# Residue replacements in an antibody Fv against a DUF3703 protein

The target is a DUF3703 domain-containing protein from Betaproteobacteria. Its site is a largely helical surface that mixes charged, polar and nonpolar side chains. Every structure and binding effect described here is computed rather than measured.

Target sequence: MHDPIDFDPILYAHLMKKYRESAPHDLADQWLLLETLHVVSQTQFIPHLRVHDLMLHQAWRTRDWAEVSGQILRLLLVPLGHLTGRLPLGNSGRSDISPFKPMPPRRDMAEVVAQAHRTIARAAEIPS

Starting Fv: VH: QVQLQESGPGLVKPSQTLSLTCSFSGFSPSSTLYEMGWIRQPSGKGLEWLAYIDSDDNKEYNPSLKSRLTISKDTSKNQVSLKITSVTAADTAVYFCARTRSFRITYWGQGTLVTVSS VL: DIQMTQSTSSLSASVGDRVTITCRASQRININLAWYQQKPGKAVKLLIYYANSLQSGVPSRFSGSGSGTDYTLTISSLQQEDFATYFCQQDYELPLTFGQGTKLEIK

The two are predicted to dock like this:
């Protein structure tokens, strides 16, 4: 039996909306949302690429040149990882972590996902 | 720095509605993992959690009081409010505003005393 | 609901003493426990979270330990400013619940 990480487009869309609505000066919150987006999207080529593009833009806006160079590298590696099937599941996608290292998600990312699930479940309980 | 300041009526008559407001600053109201909440302490008694509200407006209430409690927030004013309906002398307490991260209370307000008396 | 019990309601100790305050949960809470300090006229202060992690700005003489249902707060060398009431709290599930408090009195 394998332990797959299935892409959930409702969860992805919720987290993307939360990132877009986040306060621009709350950098720790913004990076937490981007890292969570990376973990939940990395099995899907287009969402995975989109999240690294967002991370690059975020790094550029905040003048974090080490992060910028790391994200450029990762944008080049995303197509190769998907073609070869070598995806480092659970990886945050940040430049201070090896792009090849799978890892369990950090507890704070798991908490973001849990909050998102509560919000999505509550919305589903309200008839339109 | 994170600051929390409770505001309340001081004295409320039995059967009326108690309204409390917490003004906060020093953190983003949109921060993903924060909750805002209310805790009370009756004189000479222990702490009792009342309610919390998170960044996505998910709300939770103490089940023993749920029918009488309403929590809300106004992000434009950086405020969180609590209403307790049909108050009795048992609702006399110091009421604390709290900021939590994943339910641990990282910051407490100074508390505001509310007395329910005729 | 998870009940938190602090069996000792007050302790007396001298400056410099090592003090241990205990807290018991009615079920296993998997280190989801916090310790707070309450002084008259001051805001309540978080000391320890996740049973043994020291909150930023808290003196290193404070430490926490425990697992399962039994947890302790330890002050390694009591200072005059440590006169206060100490509460434990579980953050494992709602409703959030607190111990009754242990008042630390300095001789």
């Amino acid at each position: 039996m394998h332990d797959p990480i299935d892409f959930d487009p409702i969860l992805y869309a919720h987290l993307m909306k939360k990132y877009r609505e986040s306060a621009p000066h709350d950098l720790a919150d913004q990076w937490l949302l981007l890292e969570t987006l990376h973990v939940v999207s990395q099995t899907q080529f287009i969402p995975h690429l989109r999240v690294h593009d967002l991370m690059l833009h975020q790094a550029w806006r905040t003048r974090d040149w080490a992060e910028v160079s790391g994200q450029i590298l990762r944008l080049l590696l995303v197509p190769l990882g998907h073609l070869t099937g070598r995806l480092p599941l659970g990886n945050s996608g940040r430049s201070d972590i090896s792009p090849f290292k799978p890892m369990p998600p950090r507890r704070d990312m798991a908490e973001v996902v849990a909050q998102a699930h509560r919000t999505i479940a509550r919305a589903a309980e309200i008839p339109s | 720095q994170v600051q929390l300041q409770e505001s309340g009526p001081g004295l409320v008559k039995p059967s009326q509605t108690l309204s409390l407001t917490c003004s906060f600053s020093g953190f983003s109201p949109s921060s993903t993992l924060y909750e805002m909440g209310w805790i009370r302490q009756p004189s000479g008694k222990g702490l009792e959690w009342l309610a919390y509200i998170d960044s996505d407006d998910n709300k939770e209430y103490n089940p023993s009081l749920k029918s009488r409690l309403t929590i809300s927030k106004d992000t434009s004013k950086n405020q969180v409010s609590l209403k307790i309906t049909s108050v009795t002398a048992a609702d006399t307490a110091v009421y604390f505003c709290a900021r939590t991260r994943s339910f641990r209370i990282t910051y407490w307000g100074q508390g505001t005393l509310v007395t329910v008396s005729s | 609901d998870i009940q938190m019990t602090q069996s000792t309601s007050s302790l007396s100790a001298s400056v410099g003493d090592r003090v241990t305050i205990t807290c018991r949960a009615s079920q296993r809470i998997n280190i989801n426990l916090a310790w707070y300090q309450q002084k008259p006229g001051k805001a309540v202060k978080l000391l320890i979270y996740y049973a043994n992690s020291l909150q930023s700005g808290v003196p290193s003489r404070f430490s926490g330990s425990g697992s399962g249902t039994d947890y302790t707060l330890t002050i390694s060398s009591l200072q005059q400013e440590d006169f206060a009431t100490y509460f434990c709290q579980q953050d494992y599930e709602l409703p959030l619940t607190f111990g009754q408090g242990t008042k630390l009195e300095i001789k």

Binder residues are marked HC (heavy chain) or LC (light chain), and numbering is sequential along each chain.

In the starting design, HC Thr32 and HC Leu33 of CDR-H1 cover a patch around target Leu32, Leu33 and Val112. CDR-H2 makes polar contacts with target Lys18, Gln115, Thr119 and Arg122. CDR-H3 reaches target Glu111, and the light chain meets target Arg107. Each step modifies the best design so far, called the reference, and is compared with it.

## CDR-H2 and the polar face of the site

Step 1 combines HC D56N, D57W and N58D, and our model estimates that they greatly diminish binding. In the reference, HC Asp56 forms a salt bridge with target Lys18, and the three residues together hydrogen-bond to target Thr119 and Arg122. The variant cannot be placed reliably on the target. Removing the charge opposite the lysine may contribute, but its effect cannot be separated from those of the bulky tryptophan and the new aspartate.

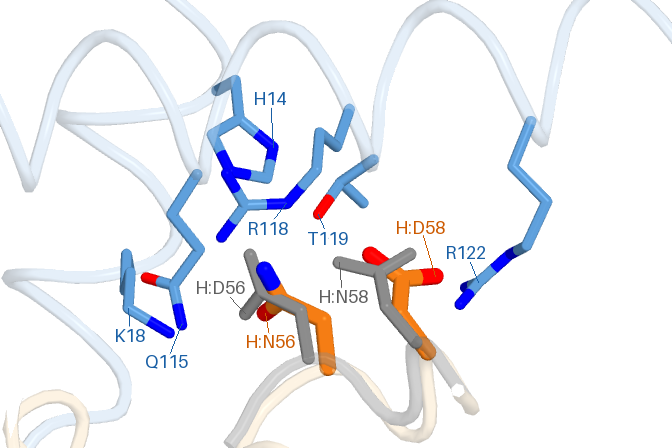
HC D56N and N58D are laid onto the reference pose near target Lys18, Thr119 and Arg122, with old side chains gray, new ones orange and target residues blue. The close-ups each come from a single predicted structure, whose polar contacts are dashed; the discussion ignores those that don't recur across predictions.

Following HC N58H in step 2, predicted binding is sharply reduced. The amide of HC Asn58 hydrogen-bonds to both target Thr119 and Arg122, whereas the histidine variant has no dependable binding position. Histidine can also donate and accept hydrogen bonds, so the result suggests that the size and geometry of the amide matter.

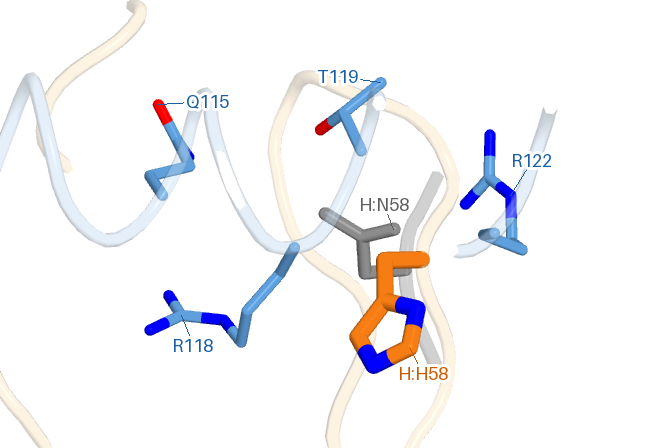
HC N58H is laid onto the reference pose beside target Gln115, Arg118, Thr119 and Arg122.

## CDR-H1 and the light-chain loops

The LC L96Y variant of step 3 is predicted to bind the target worse. Neither side chain at this CDR-L3 position keeps a contact with the target, so the effect is presumably indirect. HC Glu35 and HC Tyr52 gain polar contacts with target Arg118, but HC Ser31 loses its hydrogen bond to target Asp26, and HC Thr32 no longer rests against target Leu33 and Val112.

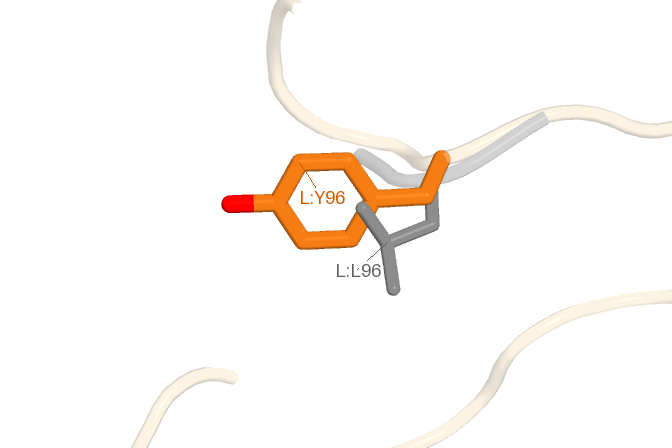
LC L96Y is shown with the reference binder laid onto the new pose and no target residue near enough to draw.

Step 4 builds HC T32Y, HC D57L and LC N32W into the reference, giving a much weaker predicted binder. HC Thr32 originally fits among target Lys18, Leu33 and Val112 and hydrogen-bonds to target Asp29. The HC Asp57 backbone bonds to target Arg122, and LC Asn32 in CDR-L1 bonds to target Arg107. No reliable arrangement emerges for the variant. Crowding by the new aromatic rings is plausible, although no single replacement can be blamed.

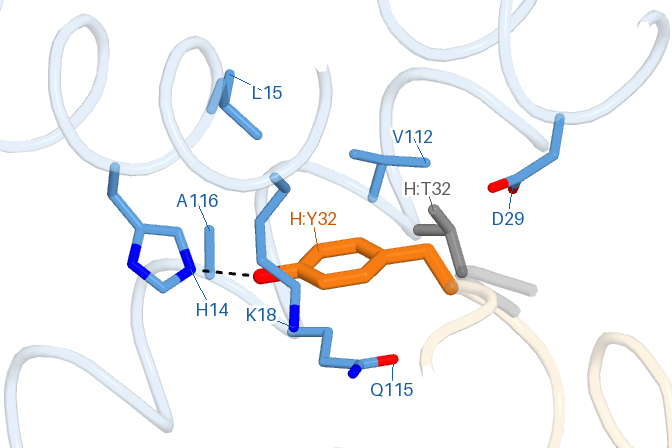
HC T32Y is shown among target residues including Lys18, Asp29, Val112 and Gln115.

Step 5, HC T32R alone, is a predicted regression from the reference. The arginine lies against target Lys18 and forms a salt bridge with target Glu21, but gives up the threonine's contacts with target Asp29, Leu33, Val112 and Gln115. The binder shifts, drawing HC Leu33 away from target Asp108 and Glu111. The new ion pair apparently does not repay the cost of accommodating a long side chain.

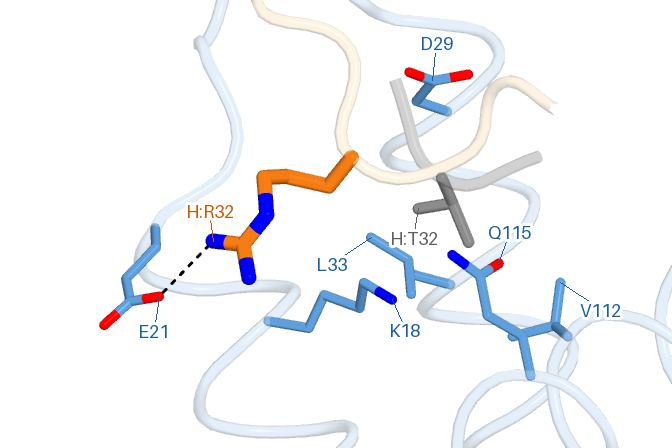
HC T32R is shown with target Lys18, Glu21, Asp29, Leu33, Val112 and Gln115.

Step 6 introduces HC E35R, which our model estimates boosts binding. The CDR-H1 glutamate has no persistent target contact, while the arginine forms a salt bridge with target Glu111. Its length and positive charge probably suit this acidic partner well enough to offset the nearby like charge of target Arg118. The loop also rearranges: HC Ser30 gains a hydrogen bond to the backbone of target Ala23, while HC Ser31 and HC Thr32 lose theirs to target Asp26 and Asp29, respectively. This variant replaces the starting design as the reference.

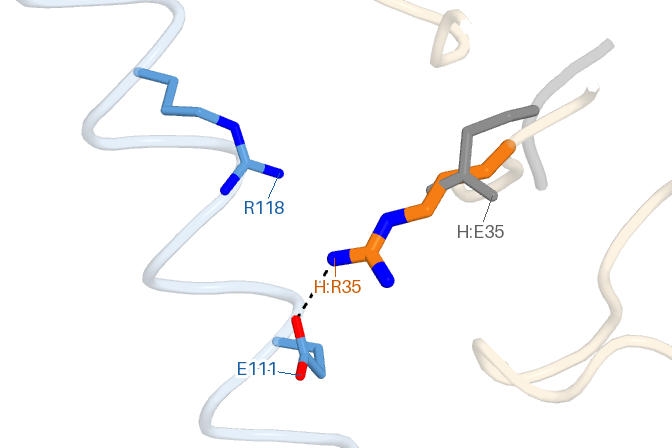
HC E35R is shown with target Glu111 and Arg118.

Following HC S30T, T32V and D57G in step 7, computed binding is reduced. HC Thr30 does not keep the serine's hold on target Ala23. HC Val32 settles against target Asp29 and Leu33, trading backbone hydrogen bonds with target Lys18 and Gln115 for one with that aspartate. HC Gly57 loses the backbone bond to target Arg122. The lost polar contacts may outweigh the added packing, but the individual effects are unresolved, and all three replacements are dropped.

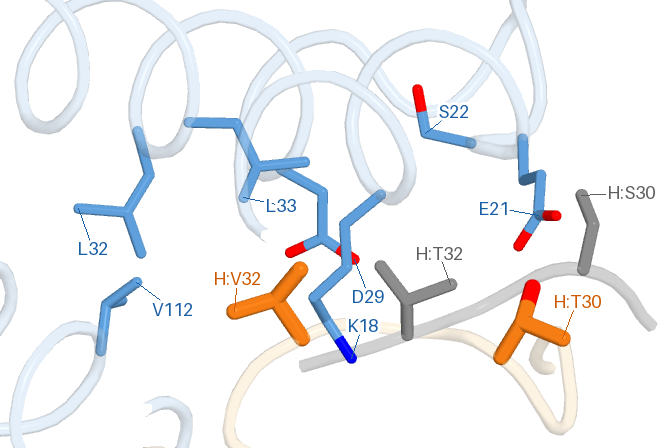
HC T32V and S30T are shown near target residues including Lys18, Ser22, Asp29 and Leu33.

The step 8 variant, with HC S30T, HC I105N and LC D91N, is predicted to bind the target better. HC Thr30 stays against target Ala23 and hydrogen-bonds to target Asp26 instead of the alanine backbone. HC Ser28 also gains a bond to target Asp26, and HC Ser31 and HC Ser102 gain bonds to target Asp29. HC position 105 in CDR-H3 has no lasting target contact before or after, and LC position 91 in CDR-L3 loses a backbone bond to target Arg107.

Hydroxyl groups are good donors for carboxylates, so the new network may explain the gain, although the credit belongs to the replacements jointly. All three join HC E35R in the new reference.

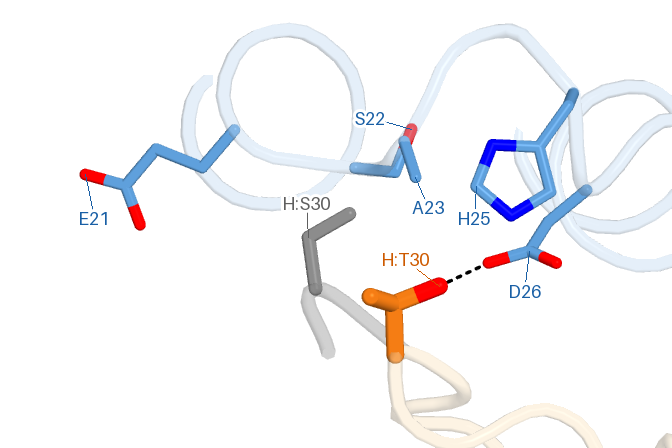
HC S30T is shown beside target Glu21, Ser22, Ala23, His25 and Asp26.

## CDR-H3 and the surrounding loops

Step 9 builds HC D54E, HC F103L and LC Y92M into the reference, and the variant is modelled as by far the weaker binder. The HC Phe103 ring in CDR-H3 spans target Asp108, Glu111, Val112 and Gln115, whereas leucine reaches only target Glu111 and Val112. HC Glu54 in CDR-H2 stays against target Gln115 and adds a salt bridge with target Arg118. LC position 92 makes no stable target contact in either form. Reduced coverage of the helix is a plausible cause, though this step does not isolate it.

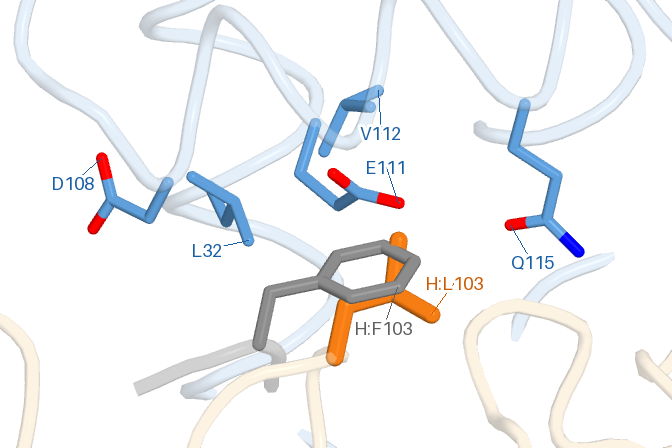
HC F103L is shown with target Leu32, Asp108, Glu111, Val112 and Gln115.

Step 10, HC N58E, is a large predicted regression from the reference. HC Asn58 lies against target Arg118 and hydrogen-bonds to target Thr119 and Arg122. The glutamate keeps none of these contacts, and the binder adopts a different pose. An acid might seem suited to the neighbouring arginines, but this result, like those with histidine and aspartate, points to a preference for the short, neutral amide.

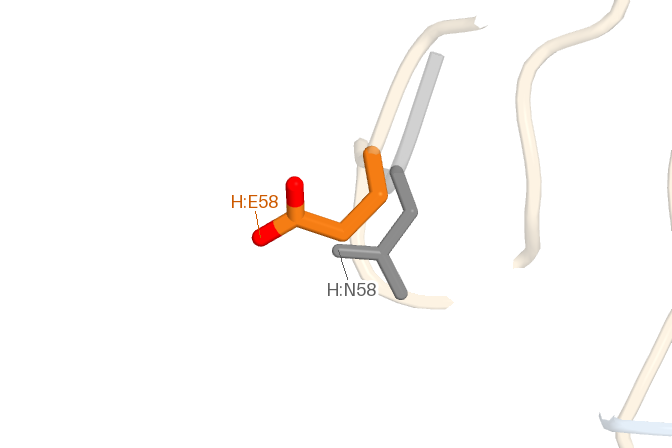
HC N58E is shown with the reference binder laid onto the new pose and no target residue within drawing range.

Step 11 applies LC L96Y to the current reference, and our model estimates that it greatly diminishes binding. Again, neither residue engages the target consistently. The binder shifts, HC Thr30 leaves target Ala23, and HC Ser31 switches from target Asp29 to Asp26. This position commonly lies where the two variable domains meet, so the larger ring may alter how the heavy-chain loops are presented.

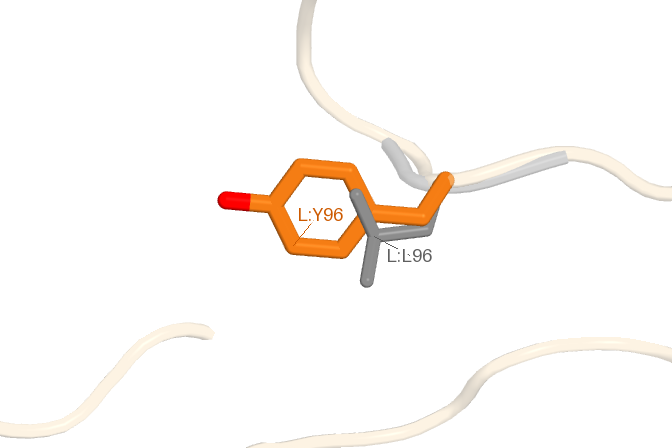
LC L96Y is shown with the reference binder laid onto the new pose, without any target residue close enough to include.

Following HC S31R, S102F and R104K in step 12, predicted binding is reduced. Both serines originally hydrogen-bond to target Asp29. HC Arg31 instead bonds to the target backbone from Glu21 to Ala23, and HC Phe102 lies against target Leu32, Glu111 and Val112. HC Lys104 keeps the salt bridge with target Asp108 but not the arginine's packing there, and the pose shifts. The new contacts may be a poor exchange for the serine hydrogen bonds, though the three effects remain entangled.

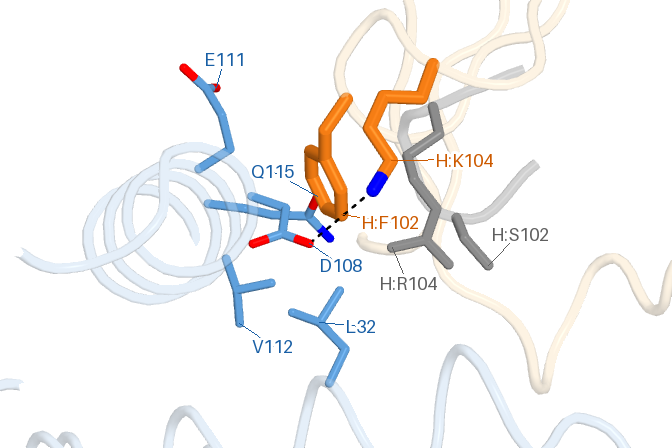
HC S102F and R104K are shown near target Leu32, Asp108, Glu111 and Val112, with the reference binder laid onto the new pose.

The HC D57G variant of step 13 is expected to bind the target far worse. In this background, both aspartate and glycine only graze target Arg122, so the local contacts do not explain the result. Elsewhere, HC Ser102 loses its bond to target Asp29 while HC Arg101 gains a salt bridge there, and HC Phe103 leaves target Asp108 and Val112. Glycine may loosen CDR-H2, with effects that spread across the interface.

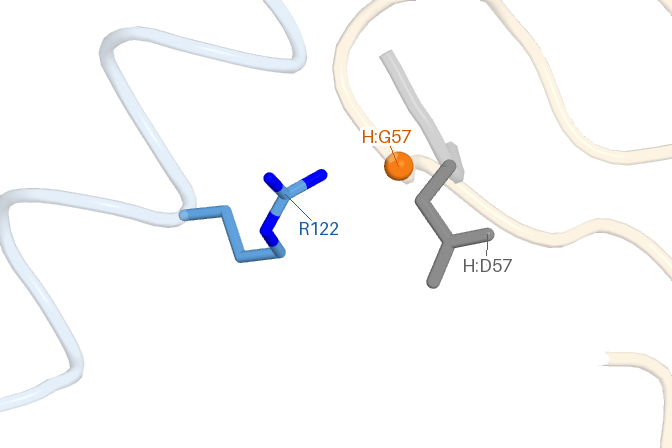
HC D57G is shown beside target Arg122.

Step 14 builds HC F103Y into the reference, yielding a much weaker computed binder. The phenylalanine's broad contact with target Asp108, Glu111, Val112 and Gln115 disappears, the binder shifts, and the tyrosine only brushes target Arg118. Because the replacement adds just a hydroxyl group, the ring's original location probably lacks either room or a hydrogen-bond partner for it.

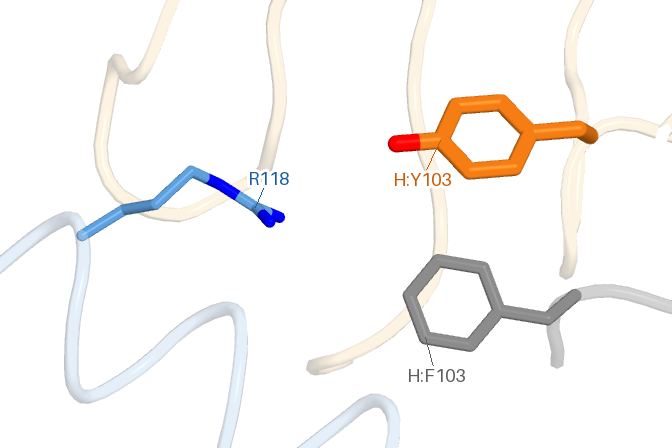
HC F103Y is shown with target Arg118, with the reference binder laid onto the new pose.

Step 15, combining HC S31G, HC R104E and LC N91G, is a steep predicted regression from the reference. HC Gly31 has no hydroxyl to offer target Asp29. HC Glu104 loses the arginine's salt bridge and packing with target Asp108, while LC position 91 still has no sustained target contact. The charge reversal removes a like-charge approach to target Arg106, but probably fits poorly near the aspartate. Its share of the loss is not isolated, and the reference is retained.

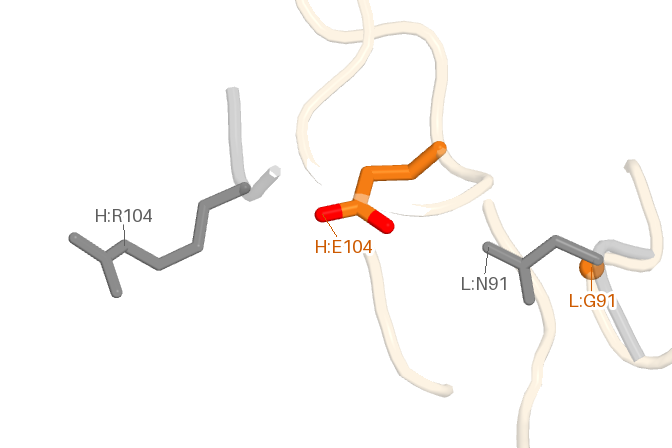
HC R104E and LC N91G are shown with the reference binder laid onto the new pose and no target residue near enough to draw.

## The whole interface

The best design is the step 8 variant, carrying HC S30T, HC E35R, HC I105N and LC D91N. It is predicted to bind far better than the starting design, with moderate confidence in the modelled interface.

Final Fv: VH: QVQLQESGPGLVKPSQTLSLTCSFSGFSPTSTLYRMGWIRQPSGKGLEWLAYIDSDDNKEYNPSLKSRLTISKDTSKNQVSLKITSVTAADTAVYFCARTRSFRNTYWGQGTLVTVSS VL: DIQMTQSTSSLSASVGDRVTITCRASQRININLAWYQQKPGKAVKLLIYYANSLQSGVPSRFSGSGSGTDYTLTISSLQQEDFATYFCQQNYELPLTFGQGTKLEIK

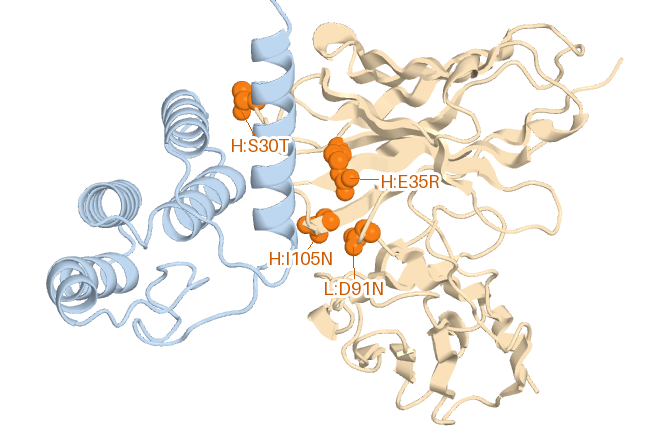
The final complex is shown with the target pale blue, the binder pale orange and the side chains that differ from the start as orange spheres.

The predictions favor an interface carried mainly by the heavy chain, with LC Tyr50 contributing at target Arg107 and Asp108. Small hydroxyl side chains at HC positions 28, 30, 31 and 102 serve target Asp26 and Asp29. Arginines at HC positions 35 and 104 pair with target Glu111 and Asp108, although only the first is tested alone. HC Leu33 covers the nonpolar patch, and HC position 103 favors phenylalanine against the helix around target Val112. In CDR-H2, the preferred residues are an aspartate at HC position 56 facing target Lys18 and an asparagine at HC position 58 bridging target Thr119 and Arg122.

The predictions disfavor large side chains at HC position 32, glycine at HC position 57, histidine or an acid at HC position 58, and tyrosine at HC position 103 or LC position 96. They also suggest that a new salt bridge is not enough by itself, and is most promising at a position with no existing contacts to give up.